The target is thioredoxin H5 from Arabidopsis thaliana.

Target sequence: AGEGEVIACHTLEVWNEKVKDANESKKLIVIDFTASWCPPCRFIAPVFAEMAKKFTNVVFFKIDVDELQAVAQEFKVEAMPTFVFMKEGNIIDRVVGAAKDEINEKLMKHGGLVASA

Starting nanobody (VHH), numbered sequentially along the chain: EVQLLESGGGLVQPGGSLRLSCAASGFTLIDYPMSWVRQAPGKGPEWVSGILRGSGITYYARSVKGRFTISRDNSKNTLYLQMNSLRAEDTAVYYCARYDLPEGDDPDEDPLEYRGQGTLVTVSS

Backbone model:
Amino acid sequence: AGEGEVIACHTLEVWNEKVKDANESKKLIVIDFTASWCPPCRFIAPVFAEMAKKFTNVVFFKIDVDELQAVAQEFKVEAMPTFVFMKEGNIIDRVVGAAKDEINEKLMKHGGLVASA
Amino acid sequence: EVQLLESGGGLVQPGGSLRLSCAASGFTLIDYPMSWVRQAPGKGPEWVSGILRGSGITYYARSVKGRFTISRDNSKNTLYLQMNSLRAEDTAVYYCARYDLPEGDDPDEDPLEYRGQGTLVTVSS
Repeated sequence: AGEGEVIACHTLEVWNEKVKDANESKKLIVIDFTASWCPPCRFIAPVFAEMAKKFTNVVFFKIDVDELQAVAQEFKVEAMPTFVFMKEGNIIDRVVGAAKDEINEKLMKHGGLVASA
Repeated sequence: EVQLLESGGGLVQPGGSLRLSCAASGFTLIDYPMSWVRQAPGKGPEWVSGILRGSGITYYARSVKGRFTISRDNSKNTLYLQMNSLRAEDTAVYYCARYDLPEGDDPDEDPLEYRGQGTLVTVSS
């Protein structure tokens, strides 16, 4: 199962399949648009992984913008990192930058109070 | 043999503009992801902006998005950073950087980074 982990999508085919399944489940989706040459992206990555362990009713994705350029363009990602919040196929929020507190606020707002405390 | 030479830095007032250049030699710019990285006095390096190999799609740090524009001229093998609406916190030595992405042998391996000697930008408050 994908609960408690960040799902890394490396191909368009996998992305399309996984995002479709996640949208059909009606769970909140959060997508980390990242790149290996982006130090703030690398800094926030372990924080994002810990959030996935806390918000087990939220689907966490990671997309490398070098690997899946068309997906990053579809979501209009222009700064890095960018976190896109989506539910049932609709983008409902986003956080630009490695802003831990802002990401957590959006998870609480859109995903409810399922955090482990 | 890989050489990166930054230029165009100087003293500028807040709200002003500068254009930095990075002349590359020993490789073709379009074949590599390229970035601008800056280092303020007494601080660690801060990534500013990147441009993807081939496609030329650009990305920015949150702190500079909307004010800075990265670009390249492949015929001159030169990378640029247009900096507008400059602020005191933009004061730094600016470096252009080339990244060699790992071949995928070790997922924890950081990309190799090449930088020039940098060009100083001072924004007086």

All structures and binding outcomes here are computational estimates, and none has been measured in an experiment.

## Mutant 1: position 55

What happens when the binder's CDR2 changes from S to T at position 55?

Predicted binding is essentially unchanged, so the starting design remains the current lead. Both side chains hydrogen-bond to the target's Q69. Threonine also packs against it, with no evident benefit.

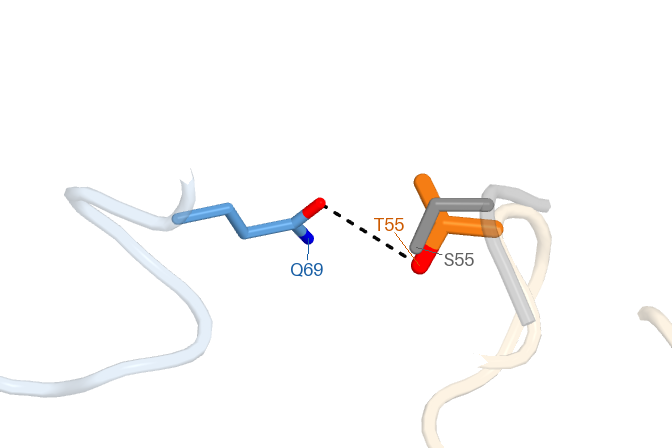
S to T at position 55 beside target Q69, with the old side chain gray, the new one orange and the target blue. The close-ups each come from a single predicted structure, whose polar contacts are dashed; some don't hold up in repeat predictions, and the text doesn't count them.

## Mutant 2: position 59

How does Y to D at position 59, in CDR2, affect the complex?

It is predicted to destabilize the complex and is dropped. Y59 rests against target W37, V65, V77, E78 and M80, whereas the mutant cannot be placed reliably. A short, charged aspartate is probably a poor cover for this largely nonpolar patch.

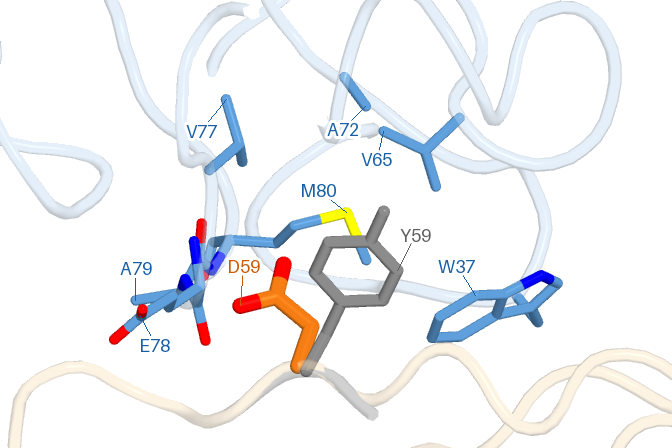
Y to D at position 59, overlaid on the current lead's pose, with target residues including W37, V65, V77 and M80.

## Mutant 3: position 111

What follows from P to N at position 111, in CDR3?

The mutant scores below the current lead and is set aside. Proline sits against the target's S36, but with asparagine the binding geometry becomes uncertain. A polar amide may substitute poorly for the nonpolar ring.

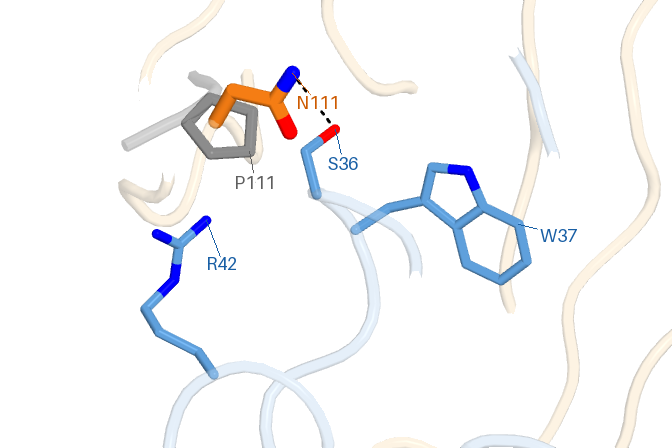
P to N at position 111, with target S36, W37 and R42.

## Mutant 4: position 50

What is the effect of G to H at position 50, in CDR2?

The predicted effect is negative, so glycine stays. G50 only grazes the target's W37, and histidine yields no dependable model of the complex. There may be too little room here for a ring.

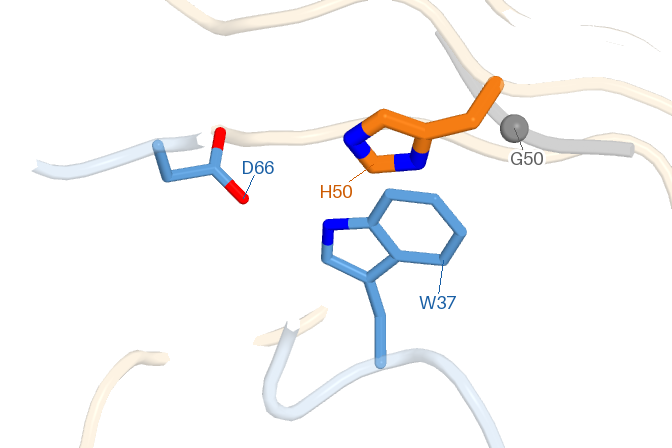
G to H at position 50, with target W37 and D66.

## Mutant 5: position 111

How does P to I at position 111 compare with the current lead?

It scores about level and is not adopted. Isoleucine packs against target S36 as proline does, although the binder's D110 loses its salt bridge to target R42. Set beside the asparagine result, this suggests that nonpolar packing matters more here than proline's rigidity.

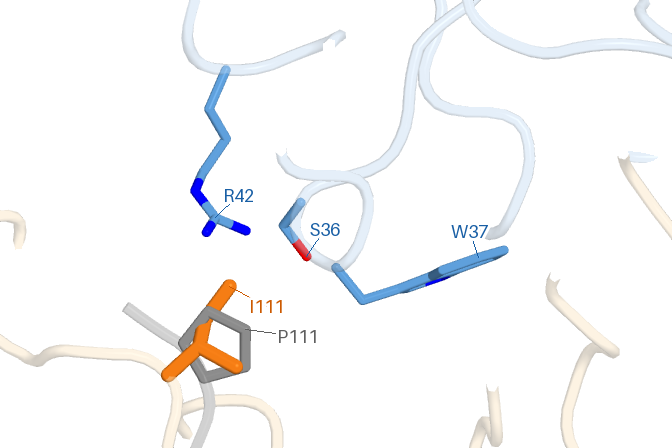
P to I at position 111, with target S36, W37 and R42.

## Mutant 6: position 52

What does L to R at position 52, in CDR2, do to binding?

It is predicted to weaken binding, and leucine is retained. L52 lies against target W37 and Q69, while the arginine mutant has no well-defined placement. A long, charged side chain probably cannot reproduce leucine's hydrophobic fit against the tryptophan.

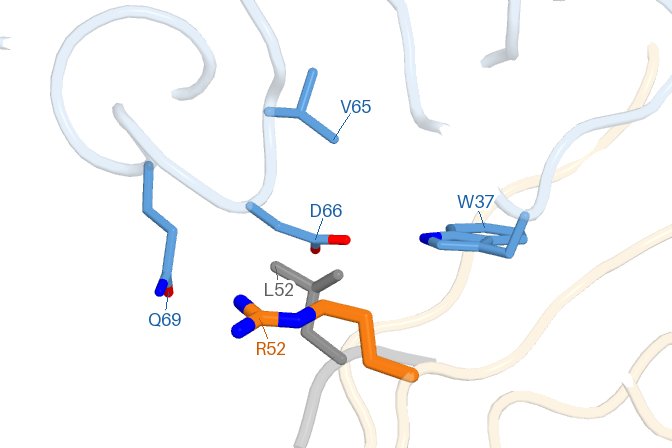
L to R at position 52, with target W37, V65, D66 and Q69.

## Mutant 7: position 99

How does the design fare with Y to V at position 99, in CDR3?

It scores below the current lead, which stands. Y99 packs against the target's W37, and with valine the model is too uncertain to assign contacts. Valine is likely too short to replace the aromatic ring.

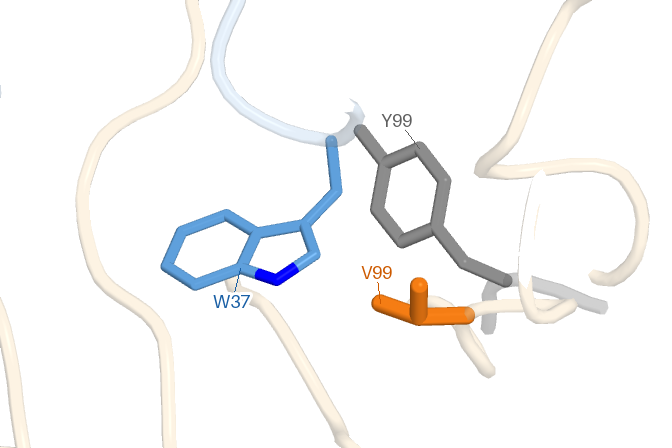
Y to V at position 99, with target W37.

## Mutant 8: position 57

What comes of I to Y at position 57, in CDR2?

The predicted effect is neutral, so isoleucine stays. Either residue lies against target Q69 and Q73, and the mutant adds a contact between binder P102 and target S36. The two glutamines appear to accept an aliphatic or an aromatic partner.

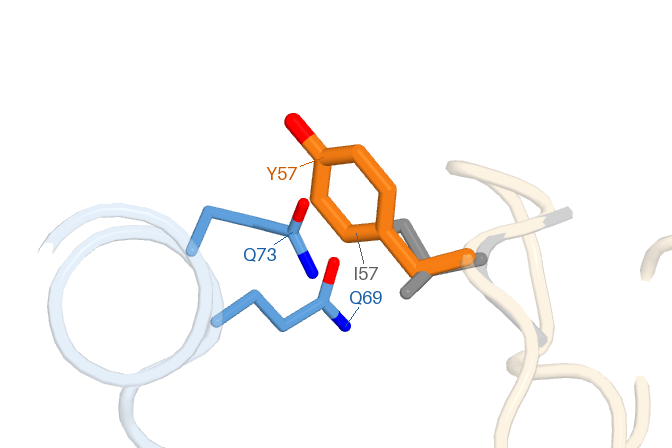
I to Y at position 57, with target Q69 and Q73.

## Mutant 9: position 33

How does P to V at position 33, in CDR1, affect the complex?

It is predicted to stabilize the complex greatly, and this mutant becomes the current lead. Both residues pack against the target's W37, so the contacts alone do not explain the gain. Valine may fit the indole ring more closely, or free the backbone from proline's constraint.

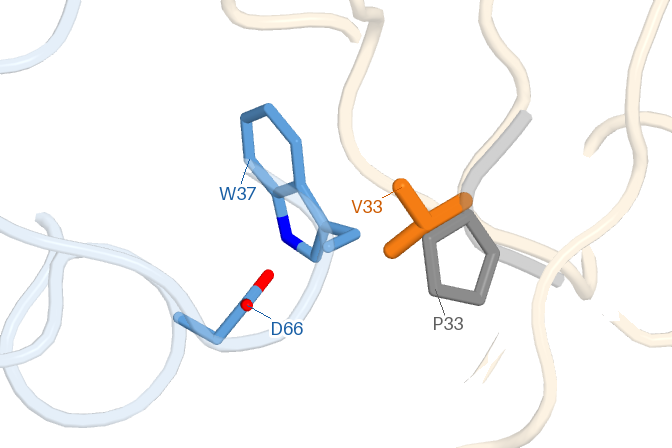
P to V at position 33, with target W37 and D66.

## Mutant 10: position 59

With V33 now in the binder, what does Y to V at position 59 do?

It is predicted to weaken binding sharply and is discarded. Tyrosine spans target W37, V65, V77, E78 and M80, but valine gives no trustworthy bound arrangement. Since aspartate also fares poorly, the patch seems to need the ring's breadth, which a small hydrophobic group cannot supply.

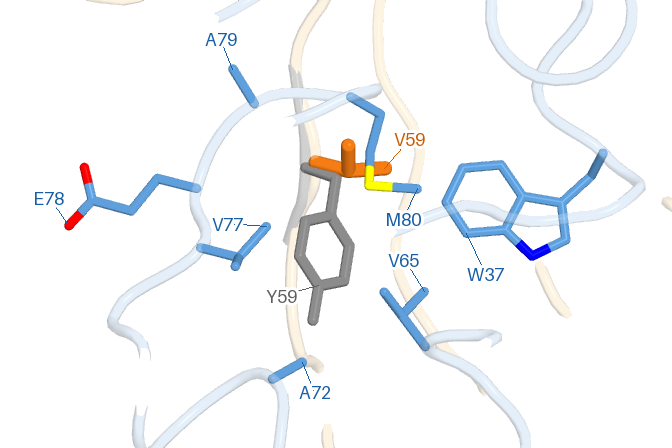
Y to V at position 59, overlaid on the current lead's pose, with target residues including W37, V65, V77 and M80.

## Mutant 11: position 57

Where does I to E at position 57 rank?

It scores far below the current lead and is not kept. Glutamate still touches target Q73 and hydrogen-bonds to it, but loses isoleucine's packing against Q69. Tyrosine preserves both contacts and is tolerated, so the new bond probably cannot repay the lost packing and the cost of partly burying a charge.

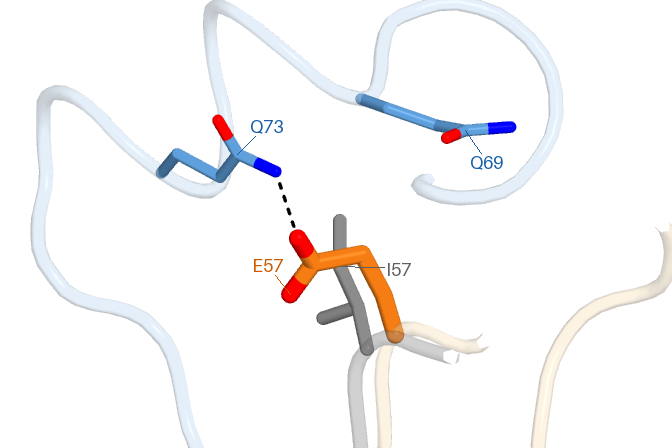
I to E at position 57, with target Q69 and Q73.

## Mutant 12: position 52

What is the result of L to W at position 52?

The predicted effect is strongly negative, so the current lead stands. Leucine's contacts with target W37 and Q69 give way to an uncertain complex. Tryptophan is hydrophobic but, like arginine, larger than leucine, which suggests that space is limited.

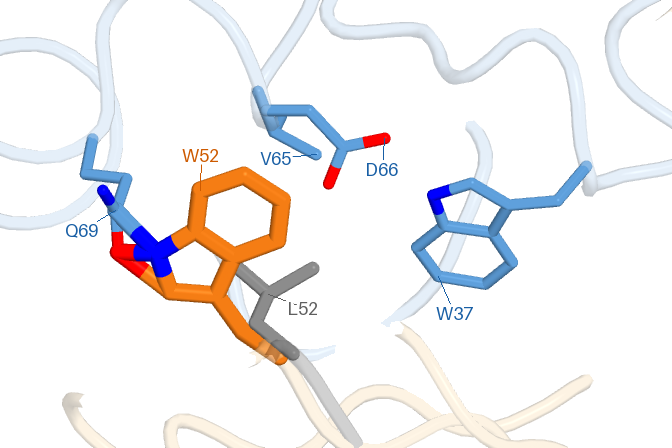
L to W at position 52, with target W37, V65, D66 and Q69.

## Mutant 13: position 50

How does the complex respond to G to D at position 50?

The substitution is predicted to destabilize it severely and is dropped. Glycine makes only glancing contact with target W37, and the aspartate mutant cannot be positioned with confidence. Together with histidine, this implies that glycine's value lies in the room it leaves.

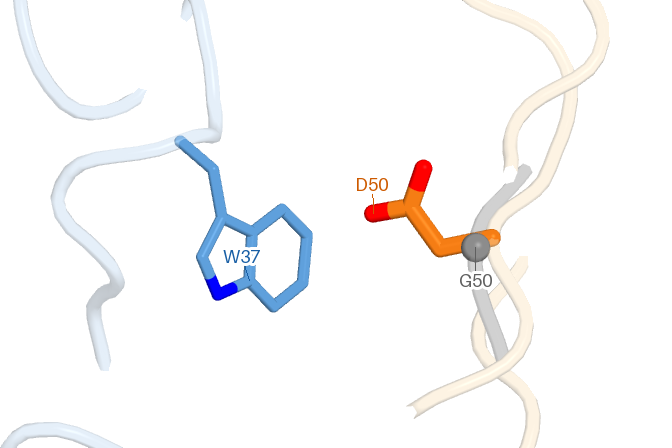
G to D at position 50, with target W37.

## Mutant 14: position 52

What does L to R at position 52 do in a binder that carries V33?

It scores far below the current lead, and leucine stays. Once again, no reliable arrangement replaces the packing against target W37 and Q69. Arginine's apparent mismatch persists whether binder position 33 holds proline or valine.

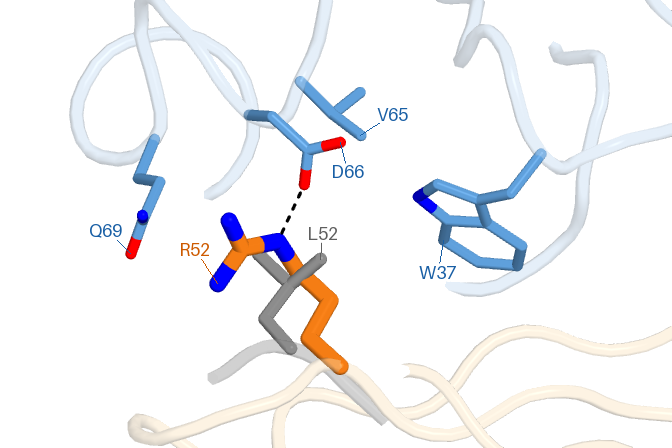
L to R at position 52, with target W37, V65, D66 and Q69.

## Mutant 15: position 55

What follows from S to F at position 55?

It is predicted to weaken binding greatly and is set aside. Serine's hydrogen bond to target Q69 disappears, and phenylalanine makes no lasting target contact. Threonine keeps that bond and is tolerated, so a small side chain with a hydroxyl seems to suit this spot.

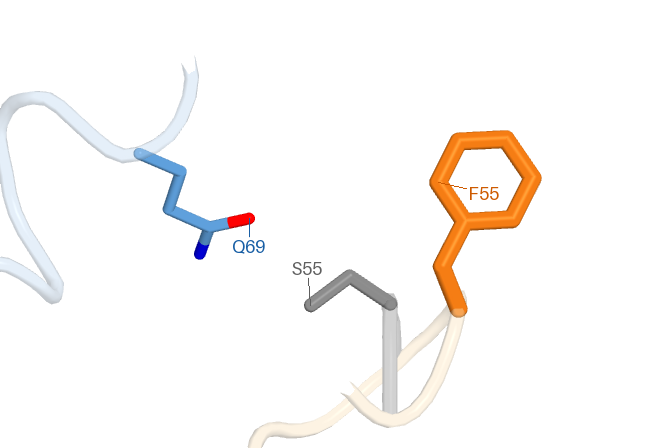
S to F at position 55, with target Q69.

## Mutant 16: position 110

What is the effect of D to E at position 110, in CDR3?

It is predicted to strengthen binding, and E110 joins V33 in the current lead. Before this substitution, D110 only brushes the target's R42, whereas glutamate packs against it and forms a salt bridge. The extra methylene probably brings the negative charge within easier reach. New contacts elsewhere may also help: binder L52 meets target D66, and binder P107 meets target T34 and A35.

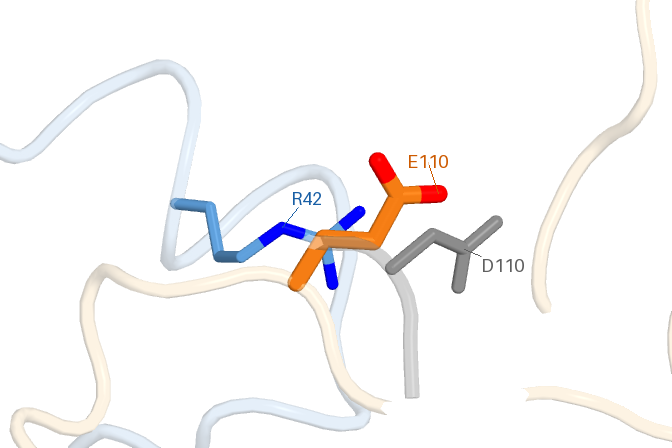
D to E at position 110, with target R42.

## Mutant 17: position 105

Where does D to G at position 105, in CDR3, rank?

It scores above the current lead and replaces it. D105 has no persistent target contact, and glycine only just reaches target D64, so direct contacts explain little. Removing the aspartate may ease repulsion from D64 or let the loop bend more freely.

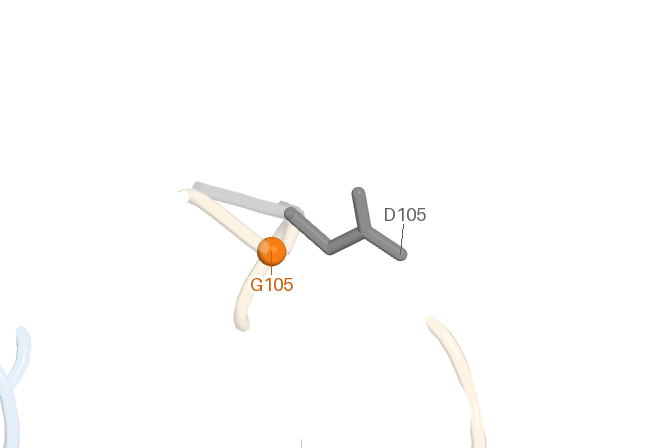
D to G at position 105, with no target residue near enough to be drawn.

## What the predictions favor

The best design combines P to V at position 33, D to E at position 110 and D to G at position 105. Its predicted binding is far stronger than that of the start, and its interface is modelled with confidence.

Final sequence: EVQLLESGGGLVQPGGSLRLSCAASGFTLIDYVMSWVRQAPGKGPEWVSGILRGSGITYYARSVKGRFTISRDNSKNTLYLQMNSLRAEDTAVYYCARYDLPEGGDPDEEPLEYRGQGTLVTVSS

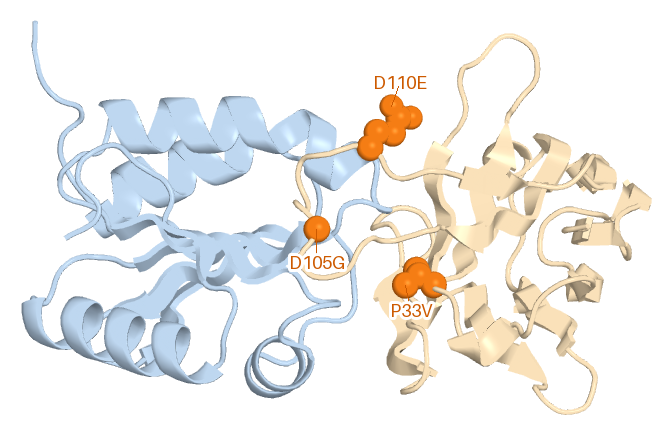
The whole final complex, with the target pale blue, the binder pale orange and the side chains that differ from the start as orange spheres.

Above all, the predictions favor a close, largely nonpolar enclosure of the target's W37, formed by binder V33, W47, L52, Y59, Y99, L101 and P111. Among the residues compared, they prefer valine at 33, leucine at 52, broad aromatic rings at 59 and 99, and proline or isoleucine at 111, with glycine at 50 apparently leaving space.

Around this core, they favor a small hydroxyl residue at 55 for target Q69, an uncharged packing residue at 57 for Q69 and Q73, glutamate at 110 for R42, and glycine over aspartate at 105. The final model also has backbone hydrogen bonds from binder Y60 to target E78 and M80 and from binder P107 to target S36. Binder R62, K65 and D108 form salt bridges with target E102, E78 and K62, respectively. No mutant tests those five binder positions, or W47 and L101.

The predictions argue against shrinking the binder's tyrosines at 59 and 99, adding bulk at 50 or 52, placing a large ring at 55 or a polar amide at 111, and introducing charge at 50, 52, 57 or 59.